# Helical Recognition of a Bacteroidota TniQ Protein

The starting design was a 66-residue minibinder with two helices, directed against a TniQ protein from Bacteroidota, or possibly one domain of it. All structures and binding effects described here were computed and would need experiments to confirm them.

Target sequence: MSDHSISIVPKISSYPEKIFKAQTILTWLVSENIVKPELSDCVLSIDSGYAVSEGARLITAYPDQLPFDLITNGLEVITERRVFYTGENGMEECICPHCKENIAQENWRFLNNWYKQLSDELICPLCNVGTEIHQFRFEPEWGFSDLGFTFWNWPLLKESFIASFKEKLGSDISIVYTHI

Starting design: MWEELKARFKKIDKKLDEIEKEFVELILASSSSKDRKKEIRRVRHKLRRVRYELYQEVLQYFIDNF

The predicted pose of the binder on its target:
């Protein structure tokens, strides 16, 4: 039993006007027939999402791998603060921008300040310097925002689609690949 | 520490697979209709939600305690 997801996450801890932007993005995806406009039980991390639709075939090089035969096949629109992590792939690298050390093997409590909404910074457990979380290099990528878009069991997305998404978000983004 | 977490995930996955198998067997034994596929998919989806929640609980535990 396994599921995977692709999350598109702005590199902004608190996204300005996130509800309006989420609605704008959703309207775009529905207008392109990428997802269905009706909410359904097609996602895992929240109560409901937007099921895959036929236009999704145009935004992947692997349309035959789209999850039309699964119930878990939809888009989650996340508008609350969340750590978008990799699931079983964990954290191989997390490079501190100040001391340049890899802290992935340290106690992960350094994520607590961000996770509990106490700060947008991590305090490096090795050098004790606080730095904004998106300045740390996570490999594979993790996402940290209160706005995110998670596609359950979709194949790889075309670079052109990701570029359009980034343009509409108006910021740098993380693409988070999650396996569970 | 993370390697130990991976081993625990594998044990949890095995238990969930066993539970899934039991539910599928019950559906096959109790239904003779084509609705079996729909019910099996629904049970699998619910178990996938449980699995997701367990992954989130373990991540939360690590962030809080380690």
């Amino acid at each position: 039993m396994s599921d995977h997801s692709i999350s598109i996450v702005p590199k902004i801890s608190s996204y300005p006007e996130k509800i309006f932007k989420a609605q704008t993005i959703l309207t775009w995806l529905v207008s392109e027939n990428i997802v269905k406009p009706e909410l359904s039980d097609c996602v895992l991390s929240i109560d409901s999402g937007y099921a895959v639709s036929e236009g999704a075939r145009l935004i992947t090089a692997y349309p035959d791998q789209l999850p039309f035969d699964l119930i878990t096949n939809g888009l989650e629109v996340i508008t609350e603060r969340r750590v978008f992590y990799t699931g079983e792939n964990g954290m191989e690298e997390c490079i501190c921008p100040h001391c340049k050390e890899n802290i992935a093997q340290e106690n992960w409590r350094f994520l607590n300040n961000w996770y509990k909404q106490l700060s947008d910074e991590l305090i490096c457990p090795l050098c004790n310097v606080g730095t904004e979380i998106h300045q740390f290099r996570f490999e594979p990528e993790w996402g940290f925002s209160d706005l995110g878009f998670t596609f359950w069991n979709w194949p790889l997305l075309k670079e052109s689609f990701i570029a359009s998404f980034k343009e509409k978000l108006g910021s740098d983004i993380s693409i988070v690949y999650t396996h569970i | 520490m993370w390697e130990e977490l991976k081993a625990r995930f594998k044990k949890i996955d095995k238990k969930l697979d066993e539970i899934e198998k039991e539910f599928v067997e019950l559906i096959l034994a109790s239904s003779s209709s084509k609705d079996r596929k729909k019910e099996i998919r629904r049970v699998r989806h619910k178990l996938r939600r449980v699995r997701y929640e367990l992954y989130q609980e373990v991540l939360q535990y690590f962030i809080d305690n380690f």

The second helix made most of the contacts. Binder H45, R48 and R49 engaged the target's acidic D3 and D41, while Y52 lay against target L44, W152 and I180. Farther along, binder L59 and I63 met a largely hydrophobic surface comprising target Y85, W108, L111, Y115 and W142. Each candidate was made from, and compared with, the best design so far, called the template.

## 1. Y52K

Binder Y52, in the second helix, rested against target L44, S45, W152 and I180. With lysine there, the candidate ranked better and became the template. K52 kept all but the S45 contact and hydrogen-bonded to the backbone of target L44. Its hydrocarbon stem probably supplied packing while its amine added a polar contact, despite the like charge of target R82 nearby.

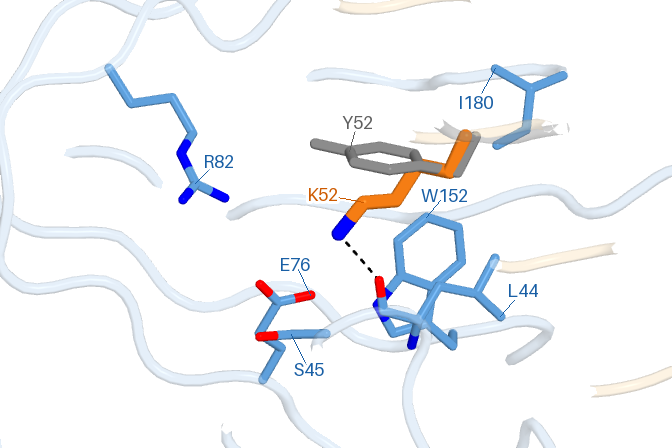
Y52K beside target L44, R82, W152 and I180, with the old side chain gray, the new one orange and target residues blue. These views use one predicted model apiece and draw its polar contacts as dashes; the text follows the consensus of the predictions, so the two can differ.

## 2. K52M and L59F

These edits replaced the new lysine and binder L59, which touched target Y85 and W108. Predicted binding was greatly reduced, and no reliable pose emerged. Methionine lacks lysine's hydrogen-bonding amine, and phenylalanine may have crowded the target's rings, but the two effects could not be separated.

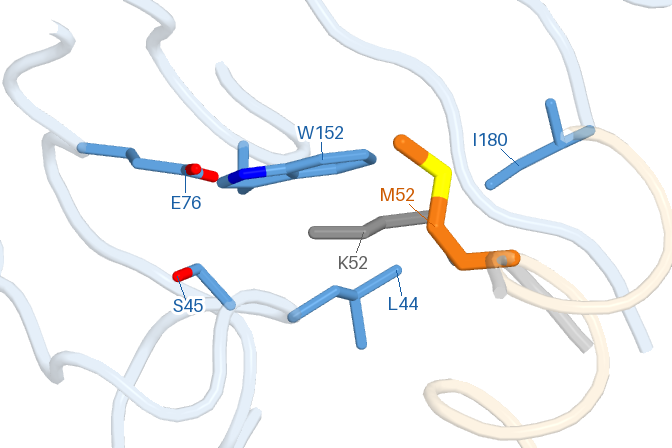
K52M near target L44, W152 and I180.

## 3. E20I and R51K

Binder E20 touched target M1, while R51 formed a salt bridge with target E88 and bonded to the backbone of the terminal I180. The candidate ranked far worse and could not be placed with confidence. Lysine retains arginine's charge but has less reach and fewer hydrogen-bond donors, a possible cause alongside the loss of E20.

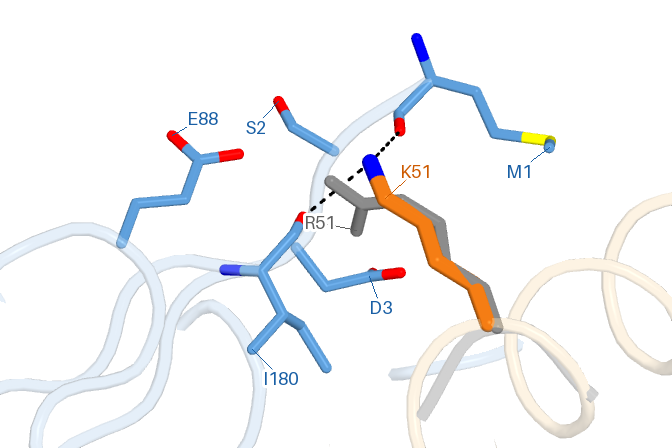
R51K among target M1, D3, E88 and I180.

## 4. L5Y, H45Y and R51W

Binder L5 contacted target W108, H45 hydrogen-bonded to target D41 and T72, and R51 linked target E88 and I180. The modelled interface deteriorated sharply, leaving the binding orientation uncertain. Larger aromatic side chains may have disrupted the polar contacts at 45 and 51, though no single edit could be blamed.

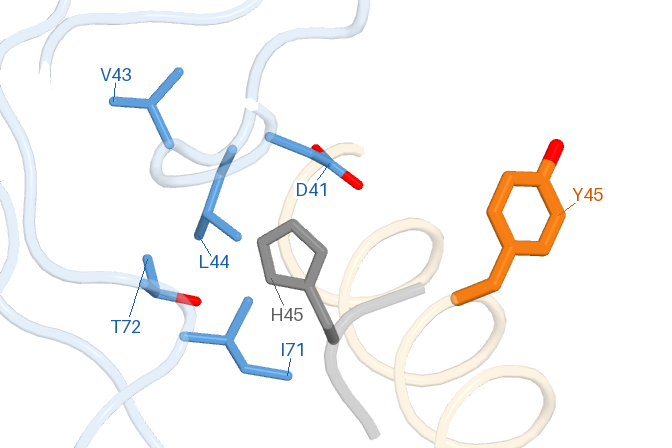
H45Y, laid onto the template's pose, near target D41, I71 and T72.

## 5. F9K, L16I and Q60I

Binder F9 leaned on target Y85, L16 had no regular partner, and Q60 both packed against and hydrogen-bonded to target Y115. Predicted binding was essentially unchanged, so the template stayed. K9 bonded to the backbone of target G87, I16 reached target M1, and I60 kept only the packing. Gains and losses may have cancelled.

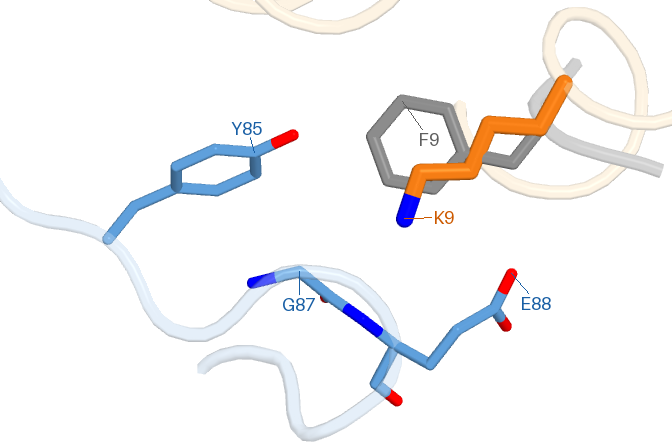
F9K beside target Y85, G87 and E88.

## 6. L5F

Binder L5, early in the first helix, lay against target W108. The phenylalanine candidate ranked about level with the template and was not retained. F5 touched the same tryptophan, suggesting that either hydrophobic side chain served.

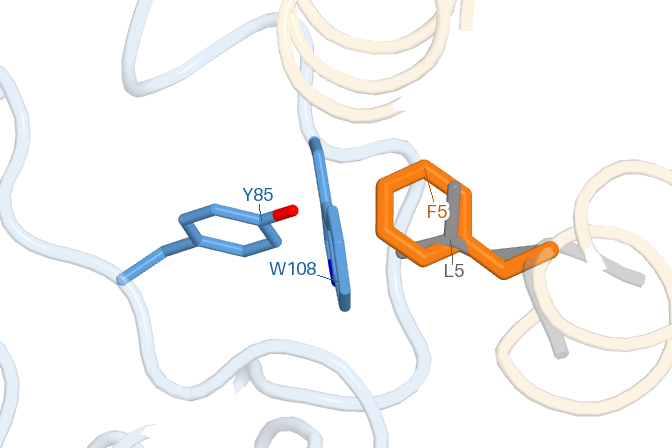
L5F near target Y85 and W108.

## 7. R48H and F66T

Binder R48 contacted target M1 and S2 and formed a salt bridge with D3; the terminal F66 made backbone bonds to target W108 and R109. The edits brought no clear predicted gain or loss and were dropped. H48 hydrogen-bonded to target D3, perhaps standing in for the salt bridge, while the T66 backbone bonded to target N107.

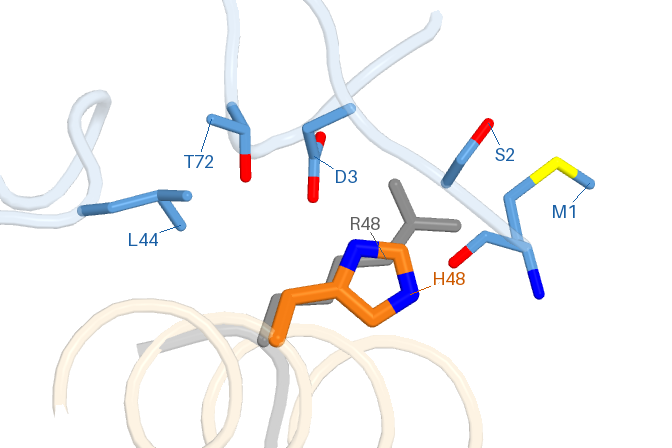
R48H near target M1, S2 and D3.

## 8. R48K and Q56L

The partner of target D3, binder R48, was changed together with Q56, which only grazed target Y85. The ranking hardly moved, and the template remained. K48 preserved the salt bridge, probably explaining its tolerance, while L56 packed against Y85 without evident benefit.

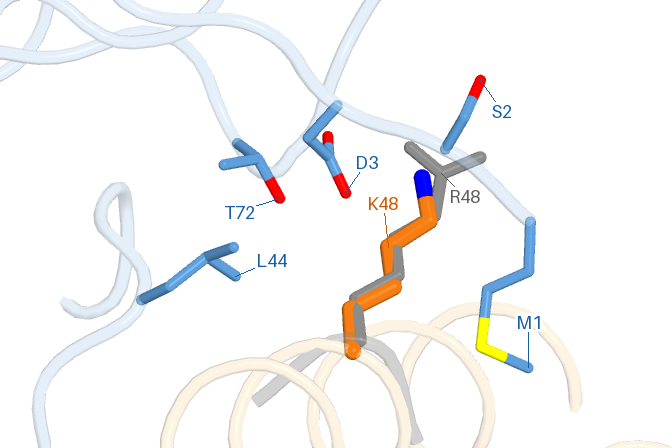
R48K beside target M1, D3 and L44.

## 9. R49K and Q60N

Binder R49 paired with target D41 and touched L44, while Q60 hydrogen-bonded to target Y115. This candidate was expected to be a stronger binder and became the template. Both replacements preserved those interactions, and K49 also reached target S45. Binder W2 gained contact with target W108, L59 with W142, and the I63 backbone with N112. The smaller side chains may have let the helix settle more closely, although neither was tested alone.

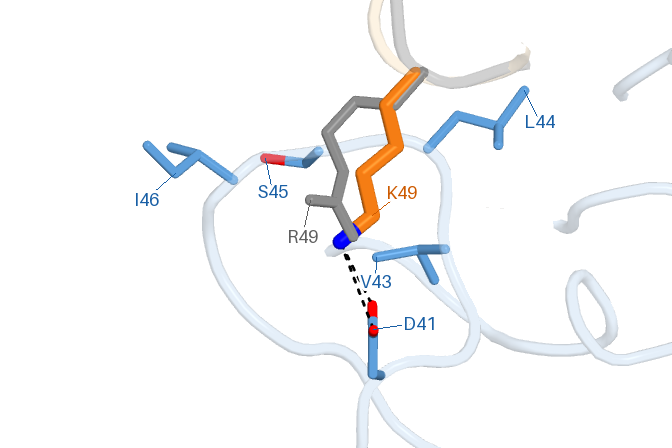
R49K near target D41, L44 and S45.

## 10. W2Y, R51K and K52Y

Binder W2 covered the target's G87–G90 loop and W108, R51 bonded to the backbones of target M1 and I180, and K52 to that of L44. A large predicted loss followed. Y2 held no lasting contact, and binder M1 and L5 also left target W108. K51 kept both backbone bonds, whereas Y52 restored the original packing without lysine's hydrogen bond. Release of the first helix's tip plausibly contributed, as did reversing the earlier gain at 52.

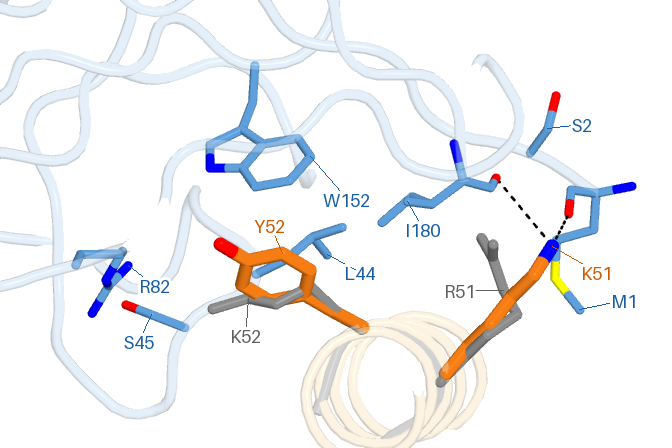
K52Y and R51K near target M1, L44, W152 and I180.

## 11. L16P and I63W

Binder L16 had no consistent target contact, while I63 sat against target L111, N112 and Y115. The candidate ranked much worse, with no dependable pose. Proline could have broken the first helix, and tryptophan could have overfilled the site at 63; either might have sufficed.

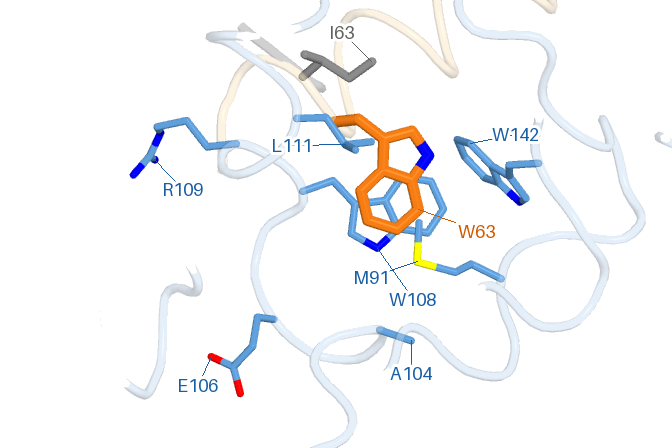
I63W, laid onto the template's pose, near target W108, L111 and W142.

## 12. Q56D, D64L and F66G

Binder Q56 skimmed target V83 and Y85, D64 bonded to target N112 and formed a salt bridge with K116, and the F66 backbone bonded to target W108. The modelled interface improved, and all three edits entered the template. D56 hydrogen-bonded to target Y85, L64 packed against target Y115 and K116, and the G66 backbone bonded to target N107. These contacts apparently outweighed losing the salt bridge and binder K52's hydrogen bond, though individual contributions were unresolved.

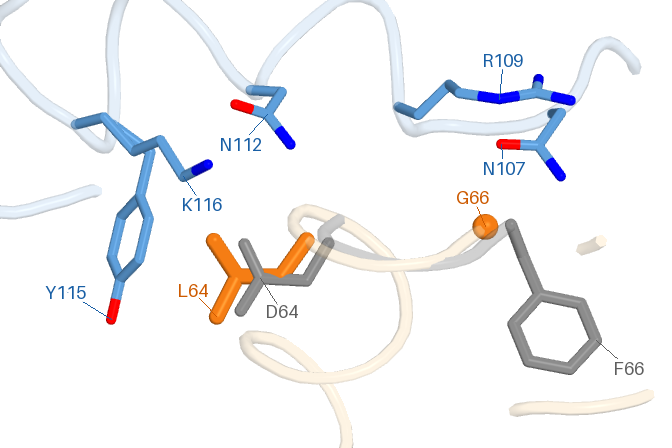
D64L and F66G beside target N107, N112, Y115 and K116.

## 13. K38F and R48M

Binder K38 had no stable partner, while R48 touched target M1 and paired with D3. Predicted binding was reduced, and the template stood. F38 reached target I71, and M48 packed broadly against target M1, S2, D3, L44 and I180. The added packing may not have compensated for depriving D3 of a polar partner.

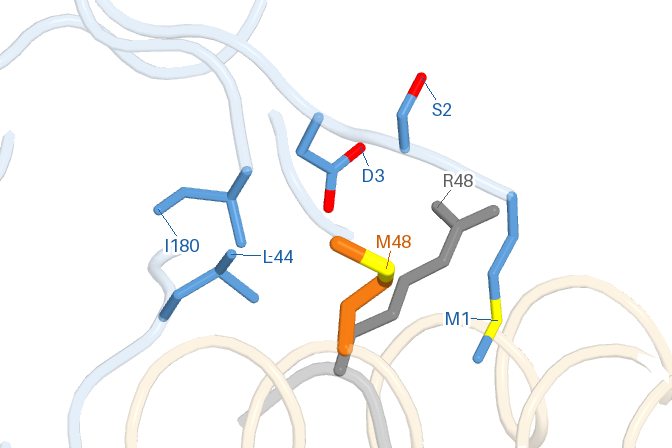
R48M among target M1, D3, L44 and I180.

## 14. R48M and N60E

Here the replacement of binder R48, still paired with target D3, accompanied an edit to N60, which bonded to target Y115. The candidate ranked worse and was set aside. E60 kept the Y115 contacts, while M48 again traded the salt bridge for packing. Since the histidine and lysine candidates had held level, losing a polar bond to D3 was the likelier cause, although R48M was never tested alone.

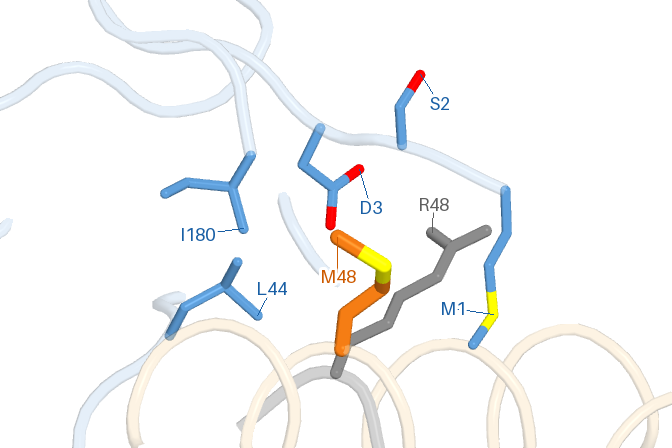
R48M near target M1, S2, D3 and L44.

## 15. A29N

Binder A29, in the first helix, made no sustained contact with the target. The edit left predicted binding about the same and was not adopted. N29 likewise found no partner, consistent with a position outside the interface.

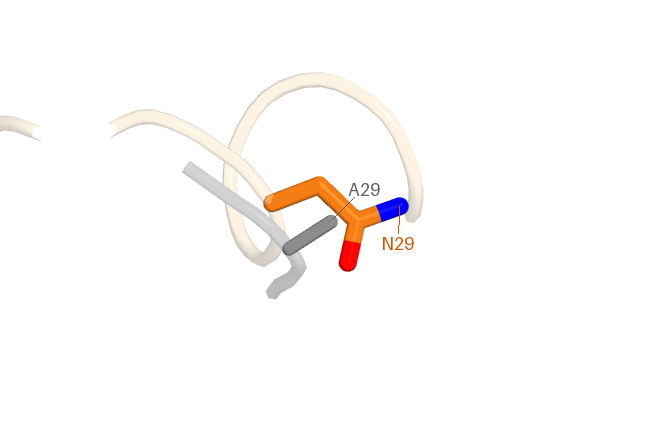
A29N, with no target residue close enough to be drawn.

## The resulting design and the target's preferences

Candidate 12 was the best overall, carrying R49K, Y52K, Q56D, Q60N, D64L and F66G. It ranked far better than the start, with a confidently predicted interface.

Final design: MWEELKARFKKIDKKLDEIEKEFVELILASSSSKDRKKEIRRVRHKLRKVRKELYDEVLNYFILNG

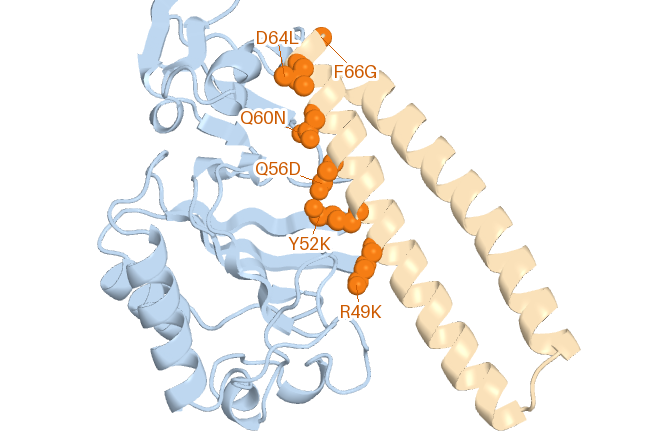
The final complex, with the target pale blue, the binder pale orange and side chains that differ from the start as orange spheres.

The predictions favored polar binder residues facing the target's acidic groups and chain ends: histidine at 45 and lysine at 49 toward D41, a hydrogen-bond donor at 48 toward D3, and arginine at 51 toward M1 and I180. Lysine over tyrosine at 52, against target L44 and W152, was the only gain traced to a single edit.

Around target Y85, W108 and Y115, they favored tryptophan at binder position 2, leucine or phenylalanine at 5, and aliphatic side chains at 59, 63 and 64. Short polar residues at 56 and 60 bonded to the two tyrosines, and glycine sufficed at 66.

They disfavored methionine at 48, replacement of W2 or R51, larger aromatics at 45, 59 or 63, and proline within the first helix, though each warning rests on edits made in combination.